Side-chain edits in a nanobody against a cobalamin transporter

The target was the vitamin B12/cobalamin outer membrane transporter of Gammaproteobacteria.

Target sequence: MNWRISGYRNDVSDLIDYDDHTLKYYNEGKARIKGVEATANFDTGPLTHTVSYDYVDARNAITDTPLLRRAKQQVKYQLDWQLYDFDWGITYQYLGTRYDKDYSSYPYQTVKMGGVSLWDLAVAYPVTSHLTVRGKIANLFDKDYETVYGYQTAGREYTLSGSYTF

Starting nanobody, numbered sequentially rather than by an antibody scheme: QVQLVESGGGLVQPRGSLRLSCAASGFTFRIRRMSWYRQAPGKEREMVSTIRILFGDTNYSDSVKGRFTISRDNAKNTVYLHMNSLKPEDTAVYYCNARDPDSTPWGQGTQVTVSS

In silico complex, binder last:
């Protein structure tokens, strides 16, 4: 089992930022970014597990307000295994609370976007010693969510691909 | 019996860019992940980046996030490491590694040196 936990703080100066009152950009912005990261990679029998957790508190250091479009918490879990000649994989991803601006009317308001859990599934099969076919289902449960306020992301998607080795 | 061959290493100035390649050959069907590791003199080998073959999703060590990008060309069984904004502390031998159910083959390594 391999694992790691780390903490960090990063103070950024001379950041280009936007002033909602003047409607202009300026270069004296400052950001404070603090966080914790944890990762683990391990096997249980035929299963390979990879898990990561990220917490980040990213703020405008002058106003003490959250930076936009940055999830406070993120979790990722990946599972890989083989059953007969099929290689299978699952990806789970959690995107936590994010903030954005509603630009539909002035004064612009900060909005909070809630967390979302996403699951992907994939499989590969060697049709011949030279040809492998892969299938993937992204957003397996067809979740509706937004990473930019007002813009819905794609739902469930299917992909089929092949690769040939000479 | 997977074989891995790295290429693309060399000498580059600070803030420069470099692209490493790792070509996989042999029986490559069962490879689950391909990874880049690096080892600087007197240090232990450390993970740099990994790509999951089935999904194409990627992971990076904190020291390279935002500067390096791993990618794969499935048709050529090749992974790349695009290294940007290089720093002297990136100087190391870079190794390609593949993970499959039965083995963990390594490449021979390619030297990357960042100095003015």
């Amino acid at each position: 089992m391999n694992w790691r936990i780390s903490g960090y703080r990063n103070d950024v100066s001379d950041l280009i930022d936007y002033d909602d009152h003047t409607l202009k950009y300026y270069n004296e912005g400052k950001a404070r970014i603090k966080g914790v990261e944890a990762t683990a990679n391990f096997d249980t029998g035929p299963l390979t597990h990879t898990v990561s957790y990220d917490y980040v508190d990213a703020r405008n250091a002058i106003t003490d307000t959250p930076l936009l479009r940055r999830a406070k918490q993120q979790v990722k879990y990946q599972l890989d295994w083989q059953l007969y000649d099929f290689d299978w994989g699952i990806t789970y991803q959690y995107l936590g609370t994010r903030y954005d601006k509603d630009y539909s009317s002035y004064p612009y308001q900060t909005v909070k976007m809630g967390g979302v859990s996403l699951w992907d599934l994939a499989v590969a099969y060697p049709v011949t010693s030279h040809l492998t076919v892969r299938g993937k289902i992204a957003n397996l449960f067809d979740k509706d969510y937004e990473t930019v306020y007002g813009y819905q992301t794609a739902g469930r998607e299917y992909t089929l691909s092949g690769s040939y080795t000479f | 019996q997977v074989q891995l061959v790295e290429s693309g290493g060399g000498l580059v100035q600070p803030r420069g860019s470099l692209r490493l390649s790792c070509a996989a050959s042999g029986f490559t069907f069962r490879i689950r992940r391909m990874s880049w590791y690096r080892q600087a003199p007197g240090k232990e080998r450390e993970m740099v980046s990994t790509i999951r073959i089935l999904f194409g999703d990627t992971n990076y060590s904190d020291s390279v996030k935002g500067r390096f990008t791993i990618s794969r060309d499935n048709a050529k069984n090749t992974v790349y490491l695009h290294m940007n904004s290089l720093k002297p502390e990136d100087t190391a031998v870079y190794y390609c590694n593949a993970r499959d159910p039965d083995s963990t083959p390594w490449g021979q390594g390619t030297q990357v040196t960042v100095s003015s």

Every structure and outcome here came from prediction, and no binding was measured.

The first variant carried F29N+G56E. The binder's Phe29, in CDR1, lay against the target's Pro126, while Gly56, in CDR2, had no consistent partner. This variant ranked higher than the start and became the best design so far. Asn29 only grazed the target around Asp87 and Pro126, and Glu56 made no lasting contact. Nearby, the binder's Arg30 settled against the target's Asp85, and its Pro101 against Gln82. The gain may have come from this readjustment, but neither edit could be credited separately.

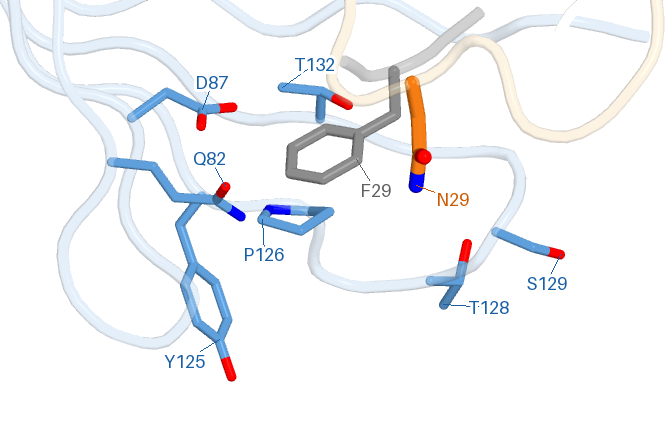
F29N near the target's Asp87 and Pro126, with the old side chain gray, the new one orange and target residues blue. Only one of the repeated predictions is pictured each time, with dashes for its possible hydrogen bonds; the description keeps to bonds found in a majority of the models.

R52T+D57G changed two CDR2 residues. Arg52 formed a salt bridge with the target's Asp80, lay along Gln78, and hydrogen-bonded to Thr91 and the backbone of Leu79 and Ile90. Asp57 hydrogen-bonded to the same Gln78. The variant ranked far lower, and no reliable complex was predicted. Threonine lacks arginine's reach and charge, and glycine has no side chain, so this polar network probably came apart.

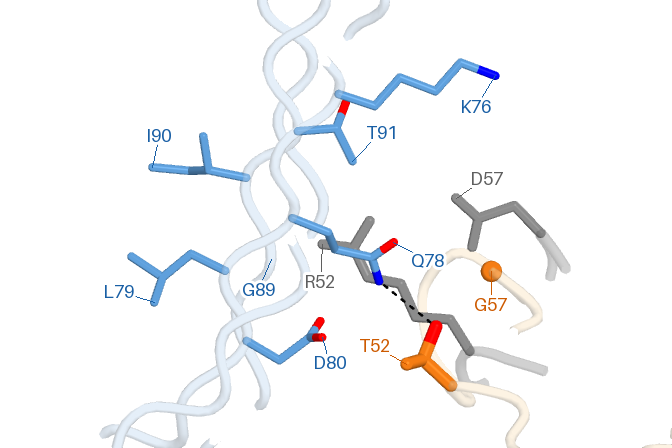
R52T+D57G beside the target's Gln78, Asp80 and Thr91.

In R33G+F55W, the CDR1 edit removed an arginine bonded to the target's Thr50 and Asp80. The CDR2 edit enlarged Phe55, which covered target strand residues Gly89 to Thr91 and Asp120 to Ala122. The pair ranked far below the best design so far, with its placement on the target uncertain. Tryptophan may have been too bulky, though the missing arginine could also have contributed.

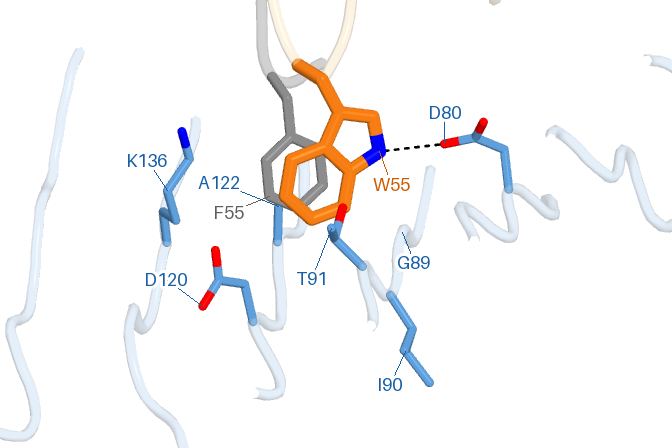
F55W near the target's Gly89, Thr91 and Ala122.

F55V altered only the ring spanning those two target strands. It too ranked far lower and gave no dependable binding geometry. The target's small Gly89 and Ala122 plausibly leave a shallow hollow that a flat phenyl ring fills and a short, branched valine cannot.

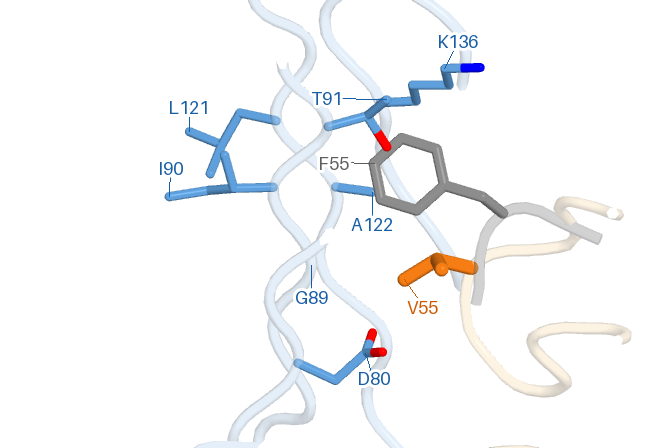
F55V over the target's Gly89 and Ala122.

L54G+P101L replaced CDR2's Leu54, which rested on the target's Trp88, Ala122 to Ala124 and Arg134, and CDR3's Pro101, which touched the target's Gln82. The ranking fell steeply, and the nanobody could not be placed with confidence. Losing the nonpolar side chain beside Phe55 was a likely cause, although removing proline may also have loosened CDR3.

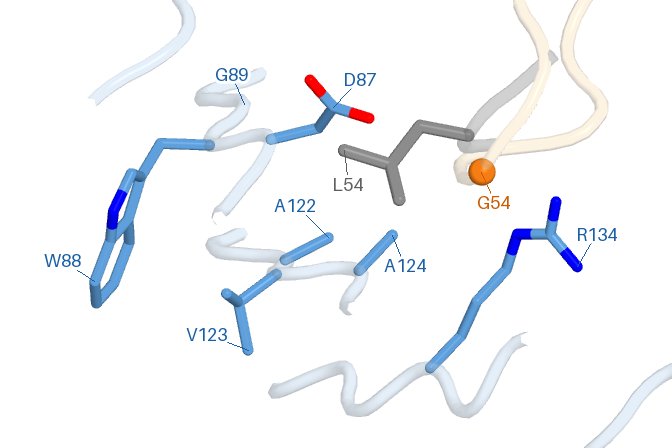
L54G beside the target's Trp88, Ala124 and Arg134.

R30G+R32P exchanged two CDR1 arginines. Arg30 formed a salt bridge with the target's Asp87 and contacted Gln82, Tyr84 and Asp85. Arg32 hydrogen-bonded to the target's Thr48 and Pro46 backbone and leaned on Trp81. This variant ranked higher, and both edits were kept. The nanobody adopted a different position, with Pro32 against the target's Thr48 and Asp80 and Gly30 just brushing Gln82. The binder's Glu56 gained a salt bridge to the target's Arg134, and the Leu54 backbone hydrogen-bonded to that arginine, while Arg33 lost its bridge to Asp80. A less bulky loop may have let the binder seat better.

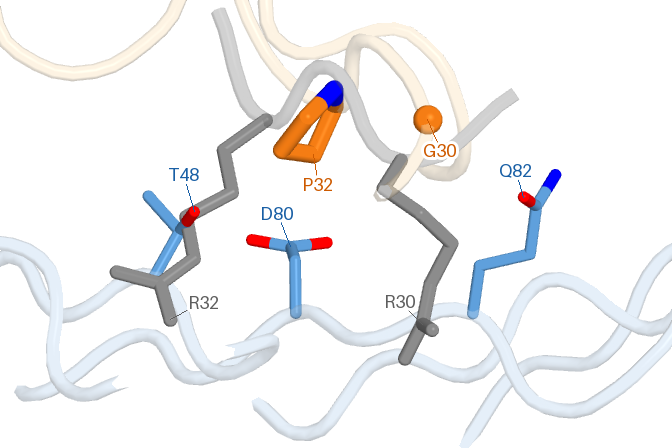
R30G+R32P near the target's Thr48, Asp80 and Gln82.

D100R reversed the charge of a CDR3 residue that hydrogen-bonded to the backbone of the target's Met1. It ranked above the best design so far and was carried forward. Arg100 made only glancing contact with the target's Asp43, but the binder's Asn29 gained hydrogen bonds to Gln82, Asp87 and the Asp85 backbone. Positive charge may suit the neighborhood of Asp43, though the contacts at position 100 did not themselves explain the gain.

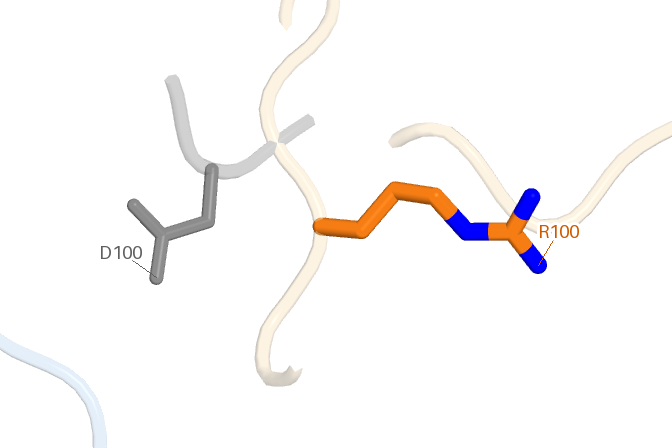
D100R, with no target residue near enough to be drawn.

L54E+F55Q put polar groups in place of the CDR2 pair covering the target's Trp88 to Thr91 and Asp120 to Ala124. The result ranked far lower, without a trustworthy model of the complex. Burying carboxylate and amide groups there would probably cost hydration with little in return, even with the target's Arg134 nearby.

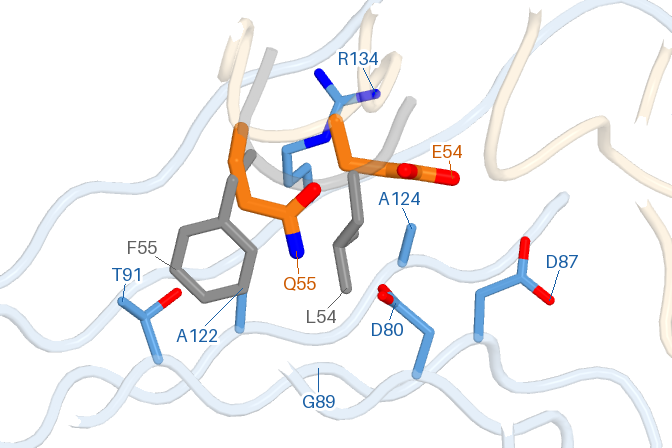
L54E+F55Q near the target's Gly89, Ala122 and Arg134.

R33L+R52T removed the binder's Arg33, now hydrogen-bonded to the target's Thr50 and Gln78, together with Arg52 and its network around the target's Asp80. A far lower ranking followed. Leu33 scarcely reached the target. Thr52 hydrogen-bonded to the target's Gln78 but retained none of the links to Leu79, Asp80, Ile90 or Thr91, and Leu54 lost part of its hold. A short polar side chain appeared unable to stand in for Arg52, though Leu33 may have shared the blame.

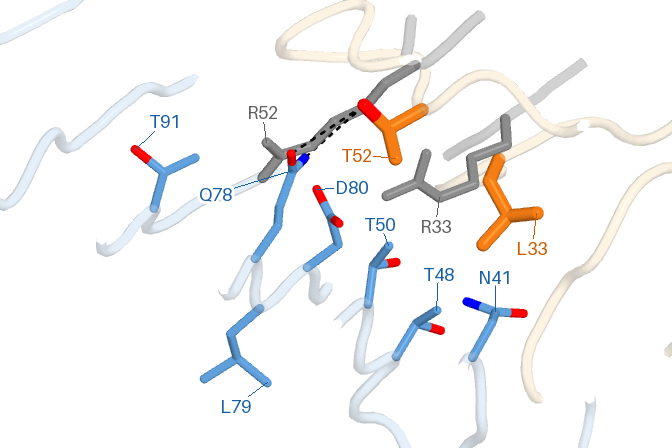
R33L+R52T beside the target's Thr50, Gln78 and Asp80.

R52F+D57S combined an aromatic replacement for Arg52, the partner of the target's Asp80, with a shortening of Asp57, which by then paired with the target's Lys76 as well as Gln78. This ranked far lower, and the prediction settled on no convincing arrangement. Phenylalanine supplies bulk without hydrogen-bond donors, and serine is uncharged, so both salt bridges were presumably forfeited.

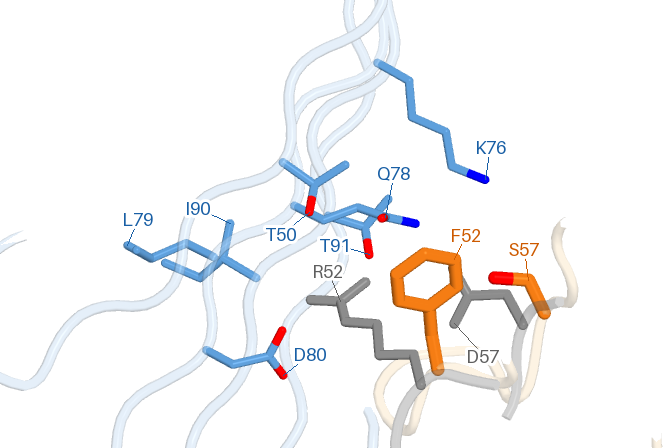
R52F+D57S near the target's Lys76, Gln78 and Asp80.

F55V was then applied to the updated design, in which Phe55 touched the target's Lys136 as well as the same two strands. Again it ranked far lower, with the docking unresolved. The changes in CDR1 and CDR3 evidently did not compensate for the missing ring.

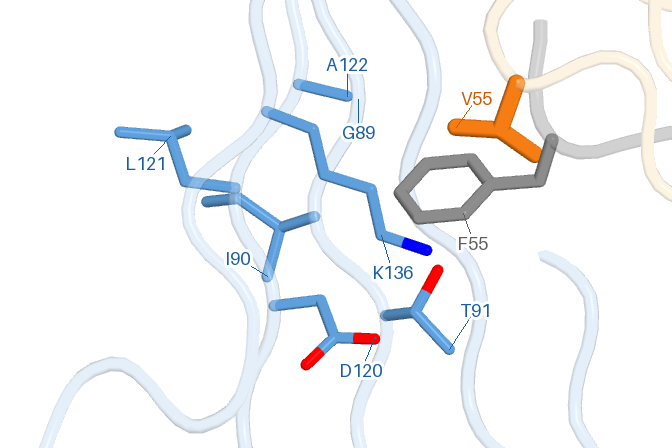
F55V near the target's Gly89, Ala122 and Lys136.

N29S+F55Y shortened Asn29, with its hydrogen bonds to the target's Gln82, Asp85 and Asp87, and added a hydroxyl to the ring over the target's Gly89 and Ala122. The variant ranked far beneath the best design so far. In an altered binding orientation, Tyr55 left that site and hydrogen-bonded to the target's Gln78 and Asp80, while Ser29 bonded to the Pro126 backbone. The original hollow may have had no room for a hydroxyl, although the serine's effect was not separated.

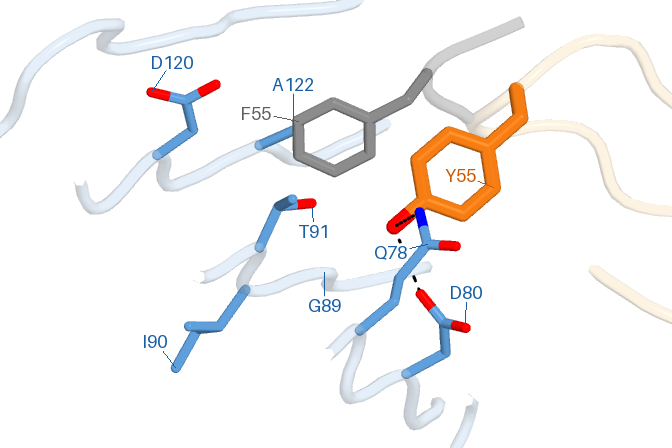
F55Y near the target's Gln78, Asp80 and Gly89.

F55S+R99D took the ring off the same target strands and reversed CDR3's Arg99, which formed a salt bridge with the target's Asp43. It ranked far lower and yielded no credible complex. Serine would leave the hollow largely empty, and Asp99 could repel its former partner.

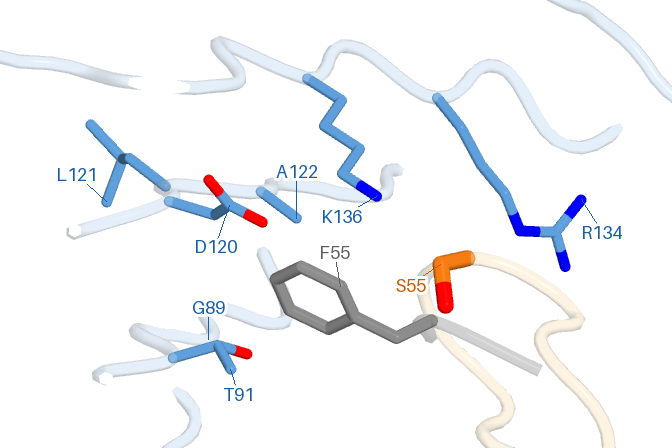
F55S near the target's Gly89, Thr91 and Ala122.

F55L+R99Y placed larger, uncharged side chains at those positions, facing the target's Gly89 and Asp43 respectively. The ranking was again far lower, with the binder's position left in doubt. Leucine is nonpolar but not flat, and tyrosine cannot form a salt bridge. Because an edit at position 55 alone could cause such a drop, the importance of Arg99 remained open.

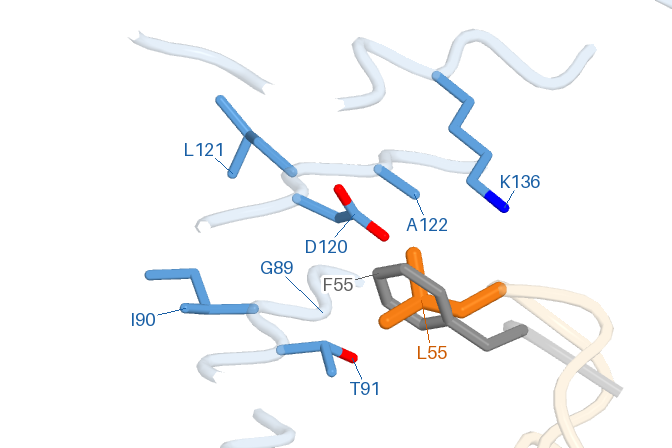
F55L over the target's Gly89, Ile90 and Ala122.

R52Y+R100L replaced both the arginine engaging the target's Asp80 and the one skimming its Asp43. This combination ranked far lower, and no well-defined interface emerged. Arg52 was the likelier loss, since a tyrosine hydroxyl can reproduce neither its charge nor its spread of hydrogen bonds.

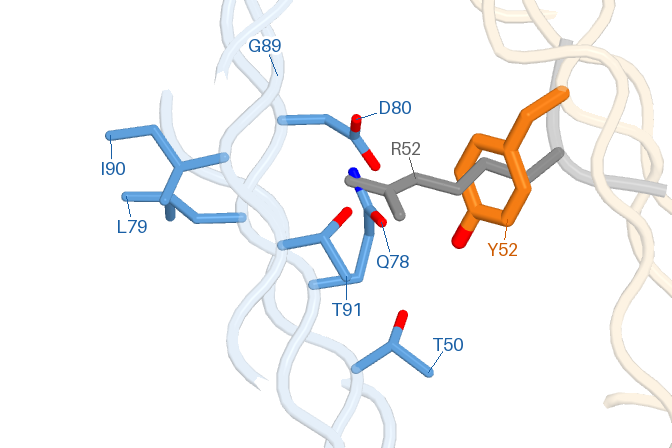
R52Y beside the target's Gln78, Asp80 and Thr91.

R33S shortened the CDR1 arginine hydrogen-bonded to the target's Thr50 and Gln78. It ranked about level with the best design so far and was not adopted. Ser33 had no persistent contact and Asn29 lost hydrogen bonds, but the binder's Arg99 gained bonds to the target's Thr50 and the backbone of Phe42 and His49. That may have offset the losses, and it suggested that position 52 mattered more in the earlier R33L+R52T variant.

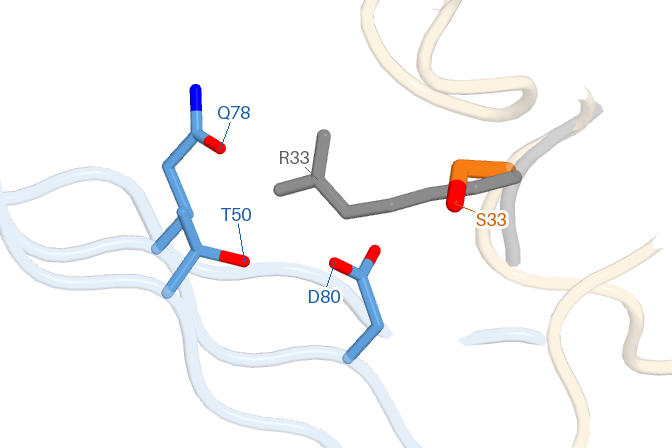
R33S near the target's Thr50, Gln78 and Asp80.

The best design overall carried F29N+R30G+R32P+G56E+D100R. It ranked far higher than the start, and its interface was predicted with confidence.

Final nanobody: QVQLVESGGGLVQPRGSLRLSCAASGFTNGIPRMSWYRQAPGKEREMVSTIRILFEDTNYSDSVKGRFTISRDNAKNTVYLHMNSLKPEDTAVYYCNARRPDSTPWGQGTQVTVSS

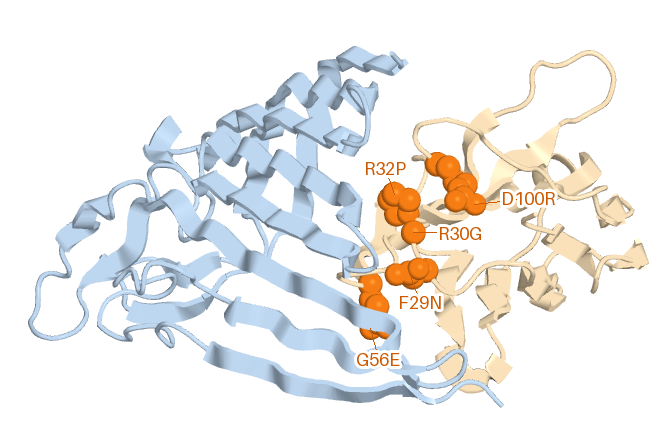
The final complex, with the target pale blue, the binder pale orange and side chains differing from the start as orange spheres.

Against this target, the predictions favored an interface carried by CDR2: a phenyl ring at binder position 55 over the target's Gly89 and Ala122, a nonpolar leucine at 54 beside it, and an arginine at 52 reaching the target's Asp80 and nearby backbone. Of these, only Phe55 was edited alone. Around that core, the favored binder paired Asp57 with the target's Lys76 and Arg99 with its Asp43, and preferred arginine to aspartate at 100. CDR1 was more adaptable, doing well with a polar Asn29 and compact Gly30 and Pro32, and tolerating serine at 33. The changes to avoid were smaller, bulkier or more polar residues at 55, glycine or a charge at 54, and uncharged replacements at 52.